# Substitutions in a nanobody against an Spx/MgsR family regulator

The starting design is a 118-residue nanobody (VHH) modelled on an Spx/MgsR family transcriptional regulator from Eubacterium cellulosolvens. All structures and outcomes here are computed, not measured, and real binding may differ.

Target: MVKVYCDSECSTCRKALNWLDENRIDYTVIDIRENHPDEWTLRRWRKKSGLPLQRFFNTSSRRYREMGLSKKLQGMSEKEMYKLLASDGMLVSRPLVVTDHSVLAGFREAEWMNGEFDYLS

Starting binder: QVQLQESGGGLVQPGGSLRLSCAASGSTSNIGVMGWYRQVPGKERELVATIGRSGNAYFADSARGRFTISRGNAKNTVYLQMNNLKPEDTAVYYCWSRSFFPPPTETWGQGTQVTVSS

This is the structural model for those sequences.
């Protein structure tokens, strides 16, 4: 089961959905604005992804820029990062793809090409 | 909301060619992948071909090599060029699309008859 957490106003999300459709990967879409992950979920997703926690931040968002997170994250503990991400879904990276085996953060075609997807025949 | 209108179906002899067209109207900026399915009476609809907004196409085995698919510059039209038609290609051909916005939804045209006889 492939779940895509995305934002309907996000152009990167549209590119990702188009990529999944063109590659005939079946998925469901979850609106991350209405269903942003809590701290427990973020910890599980981070572990499953093998990615640095910074990858889960939406670096293109206005709030990311206004809070100066590009600098502040360097001095922030992971505990603080999880709390911050859980408190504001607008700060969470999108799209996020959650599968049975992995989590992908942001649309990076090279990473998605190596992802373990169940392709439609 | 999106509406799909097919055209270009008809009667053609074996070995002939036919070009199907589909025009989308309504909220066309939300249209993602478009394509064609076909249905023989008594059977389930089957995929023929799809094409995404980037121009990447997929073809079912029955269509590969004989059919081509293209999409207009505005991304709201799709064309299926069918060559070397065979009697087994006889079916109702449906234009199909999938939207981007959550939840993604599928839209179907009313269908156009393709008959390869006789």
């Amino acid at each position: 089961m492939v779940k895509v957490y995305c934002d309907s106003e996000c152009s990167t999300c549209r590119k990702a959905l188009n990529w999944l459709d063109e590659n005939r990967i079946d998925y469901t879409v979850i609106d991350i604005r209405e269903n942003h992950p809590d701290e427990w979920t973020l910890r599980r997703w981070r572990k499953k992804s093998g990615l640095p926690l910074q990858r889960f931040f939406n670096t293109s968002s206005r709030r990311y820029r206004e809070m100066g997170l590009s600098k502040k994250l360097q001095g922030m503990s992971e505990k603080e990062m999880y709390k911050l991400l859980a408190s504001d879904g607008m700060l969470v990276s999108r799209p996020l793809v959650v599968t049975d085996h992995s989590v992908l953060a942001g649309f990076r075609e090279a990473e998605w090409m190596n992802g373990e997807f169940d392709y439609l025949s | 909301q999106v509406q799909l209108q097919e055209s270009g179906g008809g009667l053609v002899q074996p070995g002939g060619s036919l070009r199907l067209s589909c025009a989308a109207s309504g909220s066309t900026s939300n249209i993602g992948v478009m394509g064609w399915y076909r249905q023989v009476p008594g059977k389930e609809r089957e995929l023929v071909a799809t094409i995404g907004r980037s121009g990447n196409a997929y073809f079912a085995d029955s269509a590969r090599g004989r059919f081509t698919i293209s999409r207009g510059n505005a991304k709201n039209t799709v064309y299926l060029q069918m060559n070397n038609l065979k009697p087994e290609d006889t079916a109702v051909y449906y234009c199909w699309s999938r939207s981007f916005f959550p939840p993604p939804t599928e839209t179907w045209g009313q269908g156009t008859q393709v008959t390869v006889s006789s």

Numbering is sequential along each chain, with no antibody scheme applied.

The binder sits across a target helix and its neighbouring loops. In CDR1, V33 rests against target D21. In CDR2, R53 hydrogen-bonds to target N18, S54 and N56 do so to E22, and Y58 leans on R24. In CDR3, R98 forms a salt bridge with target D21, F100 covers R14, L17 and N18, F101 meets S8 and R14, and P104 touches V29. Each trial is compared with the parent, the best design so far.

## Trial 1: S54->N and Y58->G

In the presence of S54->N and Y58->G, predicted binding appears diminished. The parent's S54 hydrogen-bonds to target E22 and its Y58 lies against R24, but the variant cannot be placed reliably. Either the longer amide or the missing ring could be responsible.

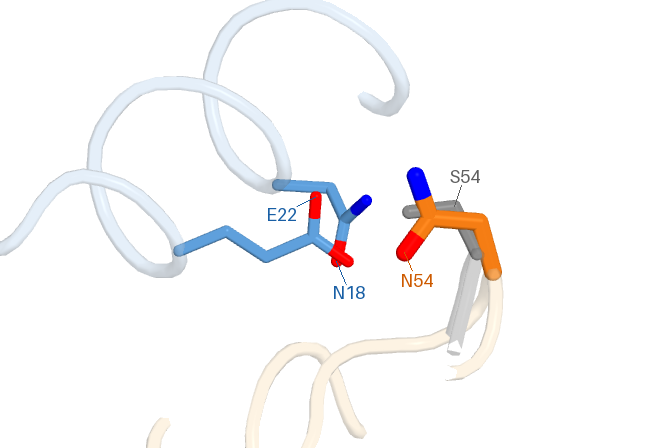
S54->N overlaid on the parent's pose near target N18 and E22, with the old side chain gray, the new one orange and target residues blue. Only one of the repeated predictions is pictured each time, with dashes for its possible hydrogen bonds; some don't hold up in repeat predictions, and the text doesn't count them.

## Trial 2: F101->L

The binder is changed by F101->L, and impaired binding is predicted. F101 lies against target S8 and R14, whereas the leucine variant has no dependable pose. Leucine stays hydrophobic but lacks the flat aromatic face that may suit an arginine neighbour.

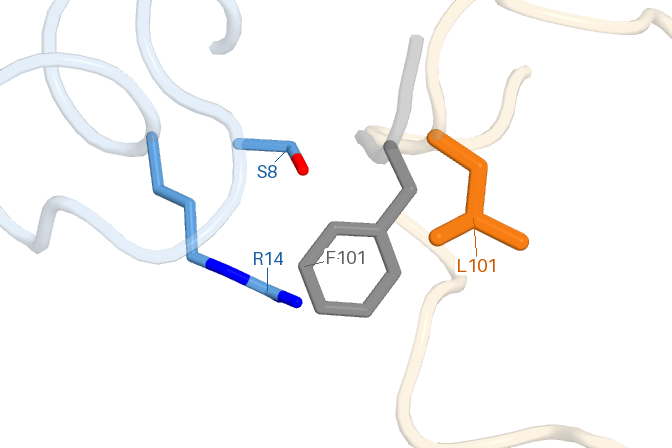
F101->L beside target S8 and R14.

## Trial 3: F101->I

With F101->I, modelled binding deteriorates versus the parent. No trustworthy pose replaces the contacts with target S8 and R14. Both aliphatic replacements fall short, suggesting that the ring's shape or reach matters beyond hydrophobicity.

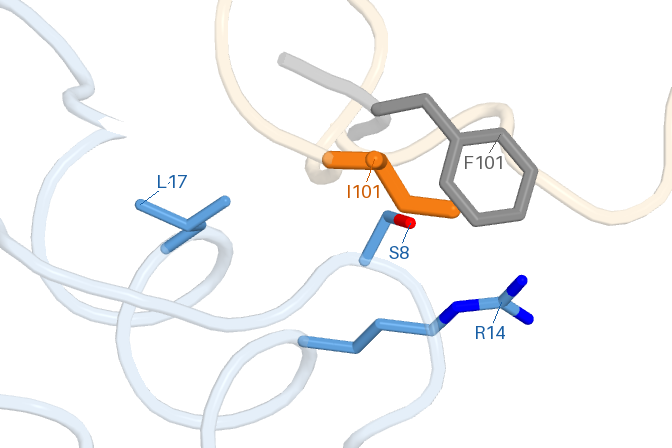
F101->I overlaid on the parent's pose near target S8, R14 and L17.

## Trial 4: R98->N

The next change is R98->N, and the predicted outcome for binding is a decline. Asparagine is short and neutral, so it cannot reproduce the salt bridge to target D21. That loss plausibly explains why the placement becomes uncertain.

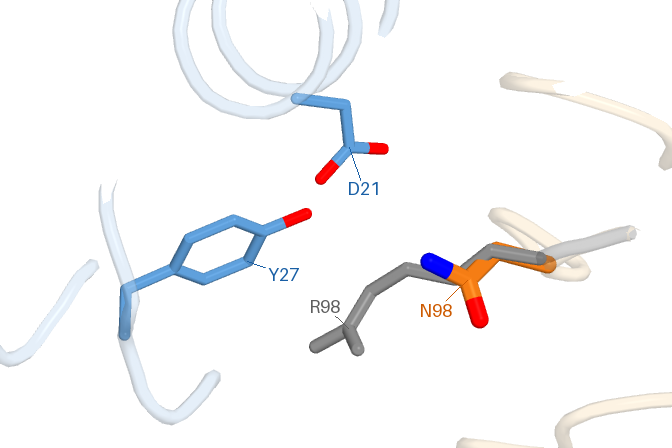
R98->N overlaid on the parent's pose near target D21 and Y27.

## Trial 5: V33->Y

Carrying V33->Y, the binder is expected to bind worse than the parent. Valine fits against target D21, while the tyrosine variant finds no convincing position. A large ring may crowd the helix.

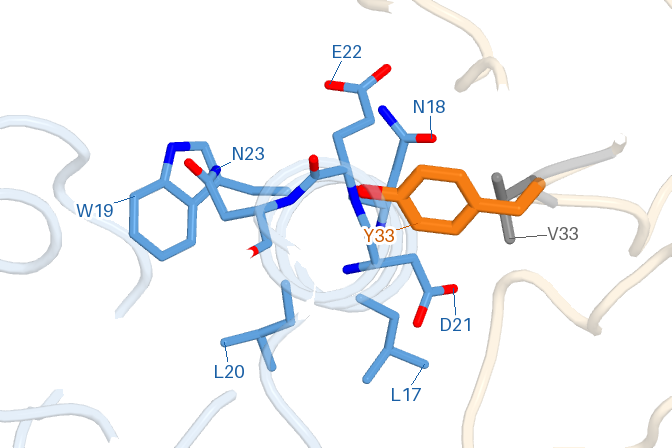
V33->Y overlaid on the parent's pose near target residues L17 through N23.

## Trial 6: G52->A

In the presence of G52->A, predicted binding appears greatly enhanced. G52 only grazes target N18 and E22; alanine settles against E22, and the pose shifts. Framework L47 now reaches target L120 and S121, and binder W96 also meets L120. The backbone hydrogen bonds of R53 to target N18 and S54 to E22 disappear, as does F101's contact with R14.

The methyl may fill a small gap or stiffen CDR2, favoring a pose with more hydrophobic contact. This variant becomes the parent.

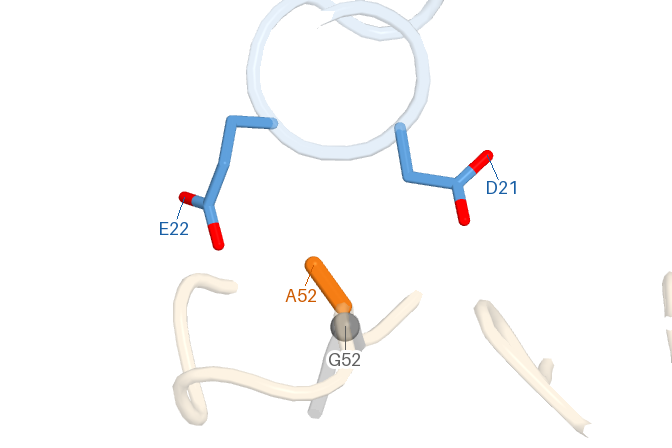
G52->A beside target D21 and E22, with the old binder overlaid on the new pose.

## Trial 7: A52->K and R98->F

The binder is changed by A52->K and R98->F, and severe impairment is predicted. In the parent, A52 sits against target E22, while R98 pairs with D21 and hydrogen-bonds to Y27 and the I25 backbone. The variant has no reliable pose. Phenylalanine cannot make those polar interactions, and lysine may be too long, but their effects are not separable.

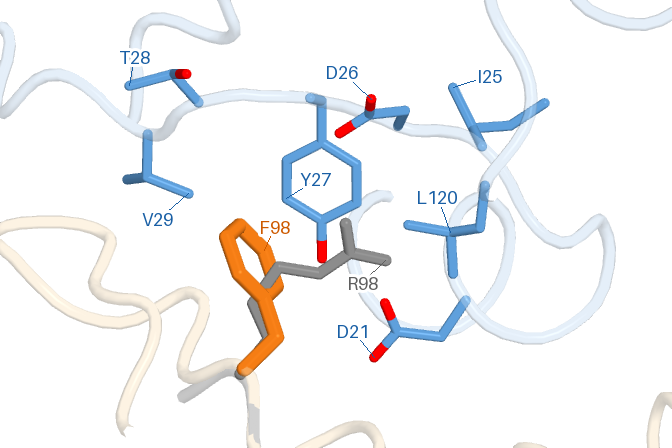
R98->F overlaid on the parent's pose near target D21, I25 through V29, and L120.

## Trial 8: Y58->K and T105->I

With Y58->K and T105->I, modelled binding deteriorates sharply. Y58 rests on target R24, T105 has no lasting target contact, and the variant's placement is uncertain. Lysine may repel R24, though an indirect effect of isoleucine on CDR3 is also possible.

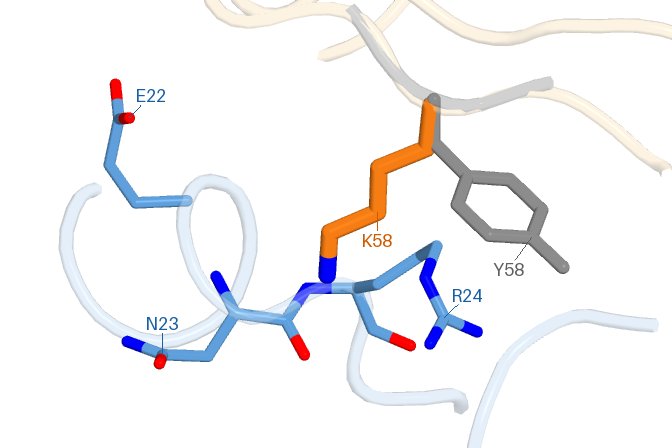
Y58->K overlaid on the parent's pose near target E22, N23 and R24.

## Trial 9: T50->Q and F100->N

This trial introduces T50->Q and F100->N, and the predicted outcome is a steep decline. The parent's T50 brushes target R24 and L120, and F100 covers L17 and N18. No credible pose remains. Asparagine gives up nonpolar surface and glutamine adds length; either could matter.

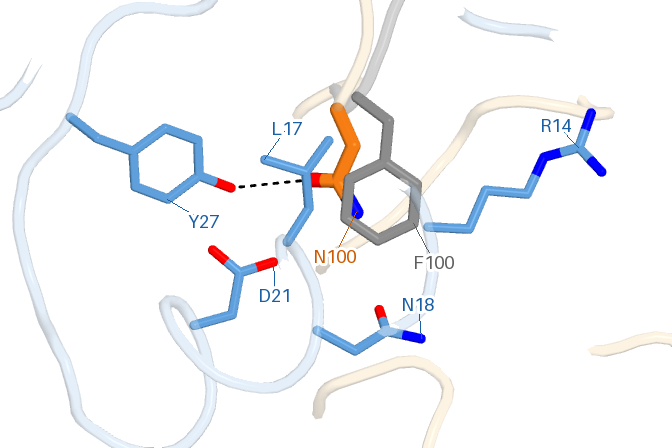
F100->N beside target R14, L17, N18, D21 and Y27.

## Trial 10: G32->K and F101->L

Carrying G32->K and F101->L, the binder is expected to bind far worse. G32 skims target D21, and F101 now lies against C6, D7, S8 and V29. The variant cannot be positioned reliably. Leucine was already unfavorable in the starting design, so lysine's own contribution is unknown.

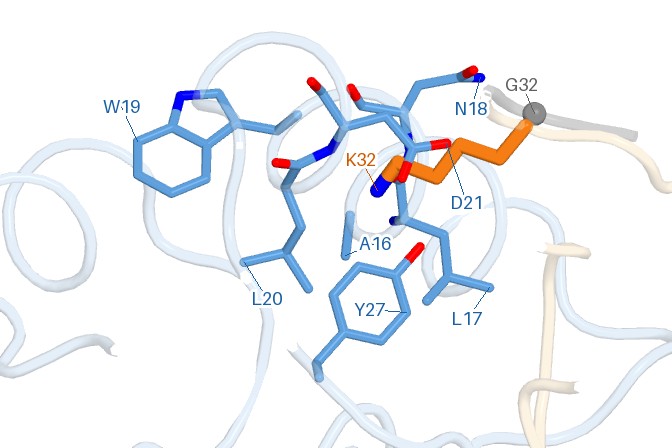
G32->K overlaid on the parent's pose near target A16 through D21, and Y27.

## Trial 11: V33->I

In the presence of V33->I, predicted binding appears enhanced. Isoleucine keeps valine's contact with target D21, and binder P103 gains one with V29. An extra carbon may improve the fit without the bulk of tyrosine. The substitution is carried forward.

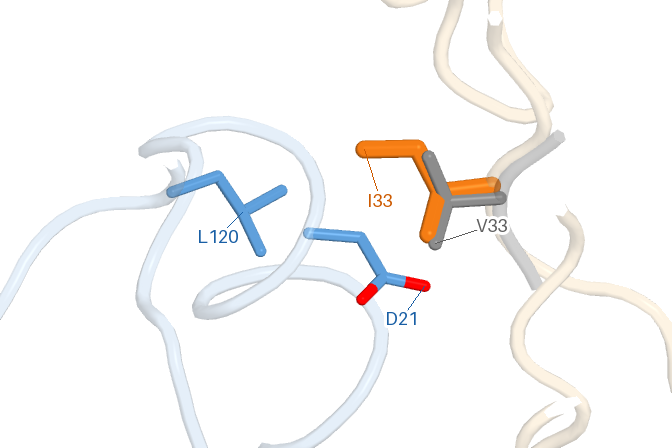
V33->I beside target D21 and L120.

## Trial 12: P103->V

The binder is changed by P103->V, and impaired binding is predicted. Proline touches target V29, but valine keeps no consistent contact, and F101 loses its hold on target L17. Proline's rigidity may help present the CDR3 tip.

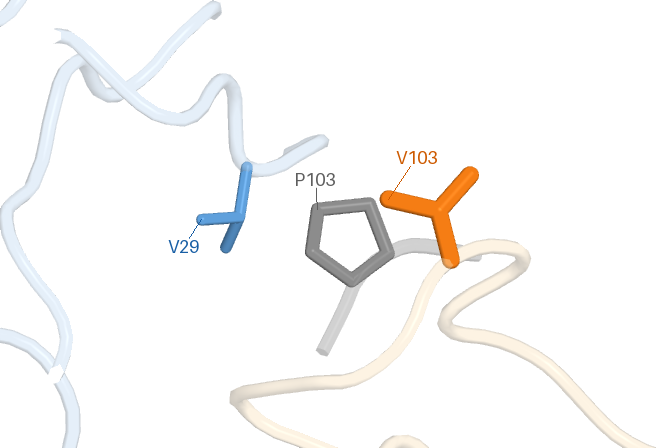
P103->V beside target V29.

## Trial 13: Y58->Q and F100->W

With Y58->Q and F100->W, modelled binding improves over the parent. Glutamine stays against target R24, as tyrosine did. Tryptophan retains L17 and N18, reaches R14 and hydrogen-bonds to D21, consistent with its larger ring and indole NH.

Elsewhere, binder I33 meets target R24 and T50 hydrogen-bonds to it. The hydrogen bonds from N56 to target E22 and R98 to Y27 are lost, along with P103's contact with V29. Neither substitution can be credited alone, and both enter the parent.

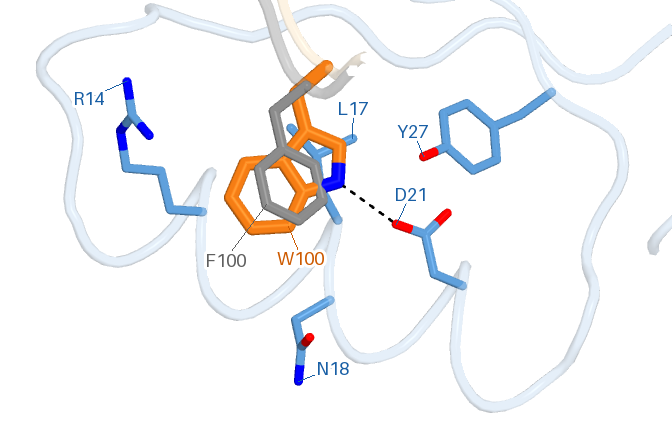
F100->W beside target R14, L17, N18, D21 and Y27.

## Trial 14: N56->H

The next change is N56->H, and the predicted outcome is a decline. Asparagine hydrogen-bonds to target R24, whereas histidine rests against E22. Binder T50 loses its hydrogen bonds to R24, and I33 its contact there. New contacts from I33 and A52 to target D21, and from L47 to R24, apparently do not compensate.

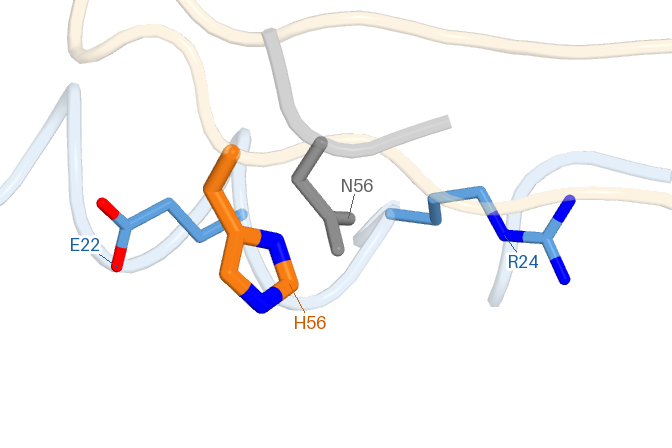
N56->H beside target E22 and R24.

## Trial 15: I51->V and S54->G

Carrying I51->V and S54->G, the binder is expected to bind worse. Position 51 stays at the fringe of target R24, and glycine replaces serine's hydrogen bond to E22 with a backbone one. Binder S29 gains a backbone hydrogen bond to target R14, and A52 and N56 gain contacts with D21 and E22 respectively. However, I33 leaves R24 and L47 leaves L120 and S121. These losses may outweigh the gains, but cannot be assigned to either substitution.

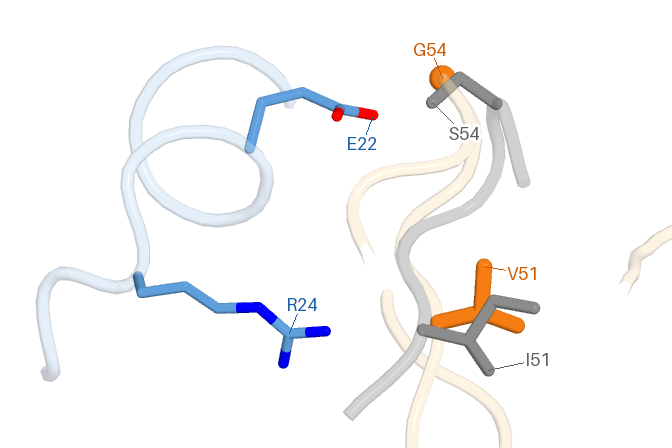
I51->V and S54->G beside target E22 and R24.

## Trial 16: T50->Q

In the presence of T50->Q, predicted binding appears greatly diminished. Threonine nestles against target R24 and hydrogen-bonds to it, while glutamine makes no persistent contact. Binder I33 loses R24, and L47 loses L120 and S121, although S54 gains packing with E22 and W100 a hydrogen bond to Y27. Glutamine is probably too long here, which may also have contributed in trial 9.

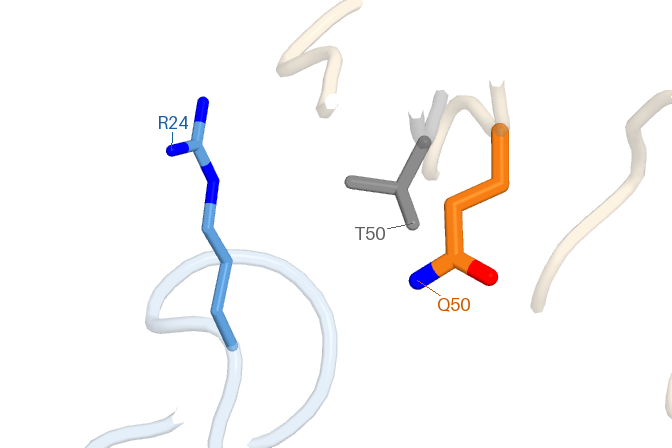
T50->Q beside target R24.

## Trial 17: A57->Y and W100->K

The binder is changed by A57->Y and W100->K, and severe impairment is predicted. A57 is marginal to target R24, while W100 spans R14, L17 and N18 and hydrogen-bonds to D21. The variant has no dependable pose. Lysine removes the ring and brings positive charge near R14, though tyrosine's bulk may also contribute.

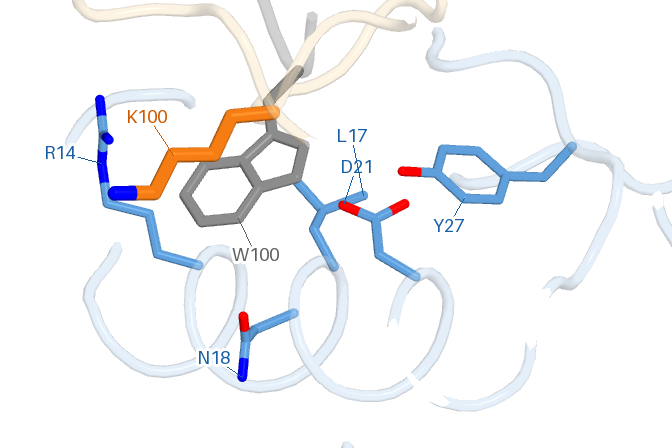
A57->Y's companion substitution, W100->K, overlaid on the parent's pose near target R14, L17, N18, D21 and Y27.

## The final design

The best design comes from trial 13 and carries V33->I, G52->A, Y58->Q and F100->W. It is predicted to bind far better than the start, with a confidently modelled interface.

Final binder: QVQLQESGGGLVQPGGSLRLSCAASGSTSNIGIMGWYRQVPGKERELVATIARSGNAQFADSARGRFTISRGNAKNTVYLQMNNLKPEDTAVYYCWSRSWFPPPTETWGQGTQVTVSS

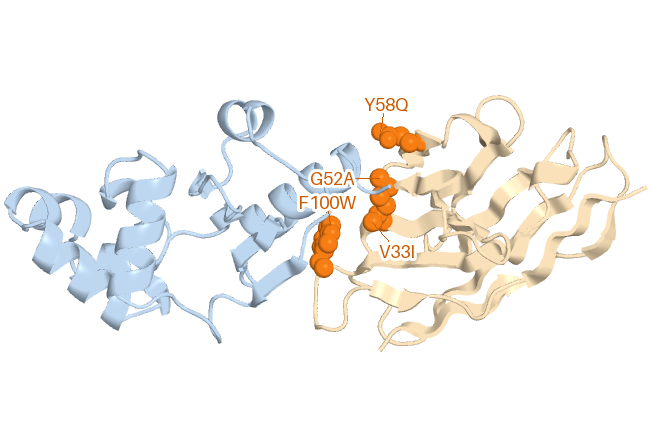
The whole final complex, with the target pale blue, the binder pale orange and side chains that differ from the start as orange spheres.

## What this target wants

Along the target helix, the predictions favor arginine at binder position 98 to pair with D21, and a large aromatic at 100 over R14, L17 and N18. They favor compact nonpolar side chains nearby: isoleucine at 33 against D21, and alanine at 52 against E22. Binder S54 and N30 supply hydrogen bonds to target E22 and R14.

Around target R24, the favored arrangement is neutral and polar, with binder T50 and N56 hydrogen-bonding and Q58 alongside. Glutamine at 58 and tryptophan at 100 are supported only as a pair. At the edges, the predictions favor F101 against target C6, S8, L17 and V29, proline at 103, and L47 and W96 against target L120.

They disfavor tyrosine at 33, glutamine at 50, histidine at 56, asparagine at 98, leucine or isoleucine at 101, and valine at 103. Every variant introducing lysine fares much worse in the predictions, but each also carries another substitution, so that warning is tentative.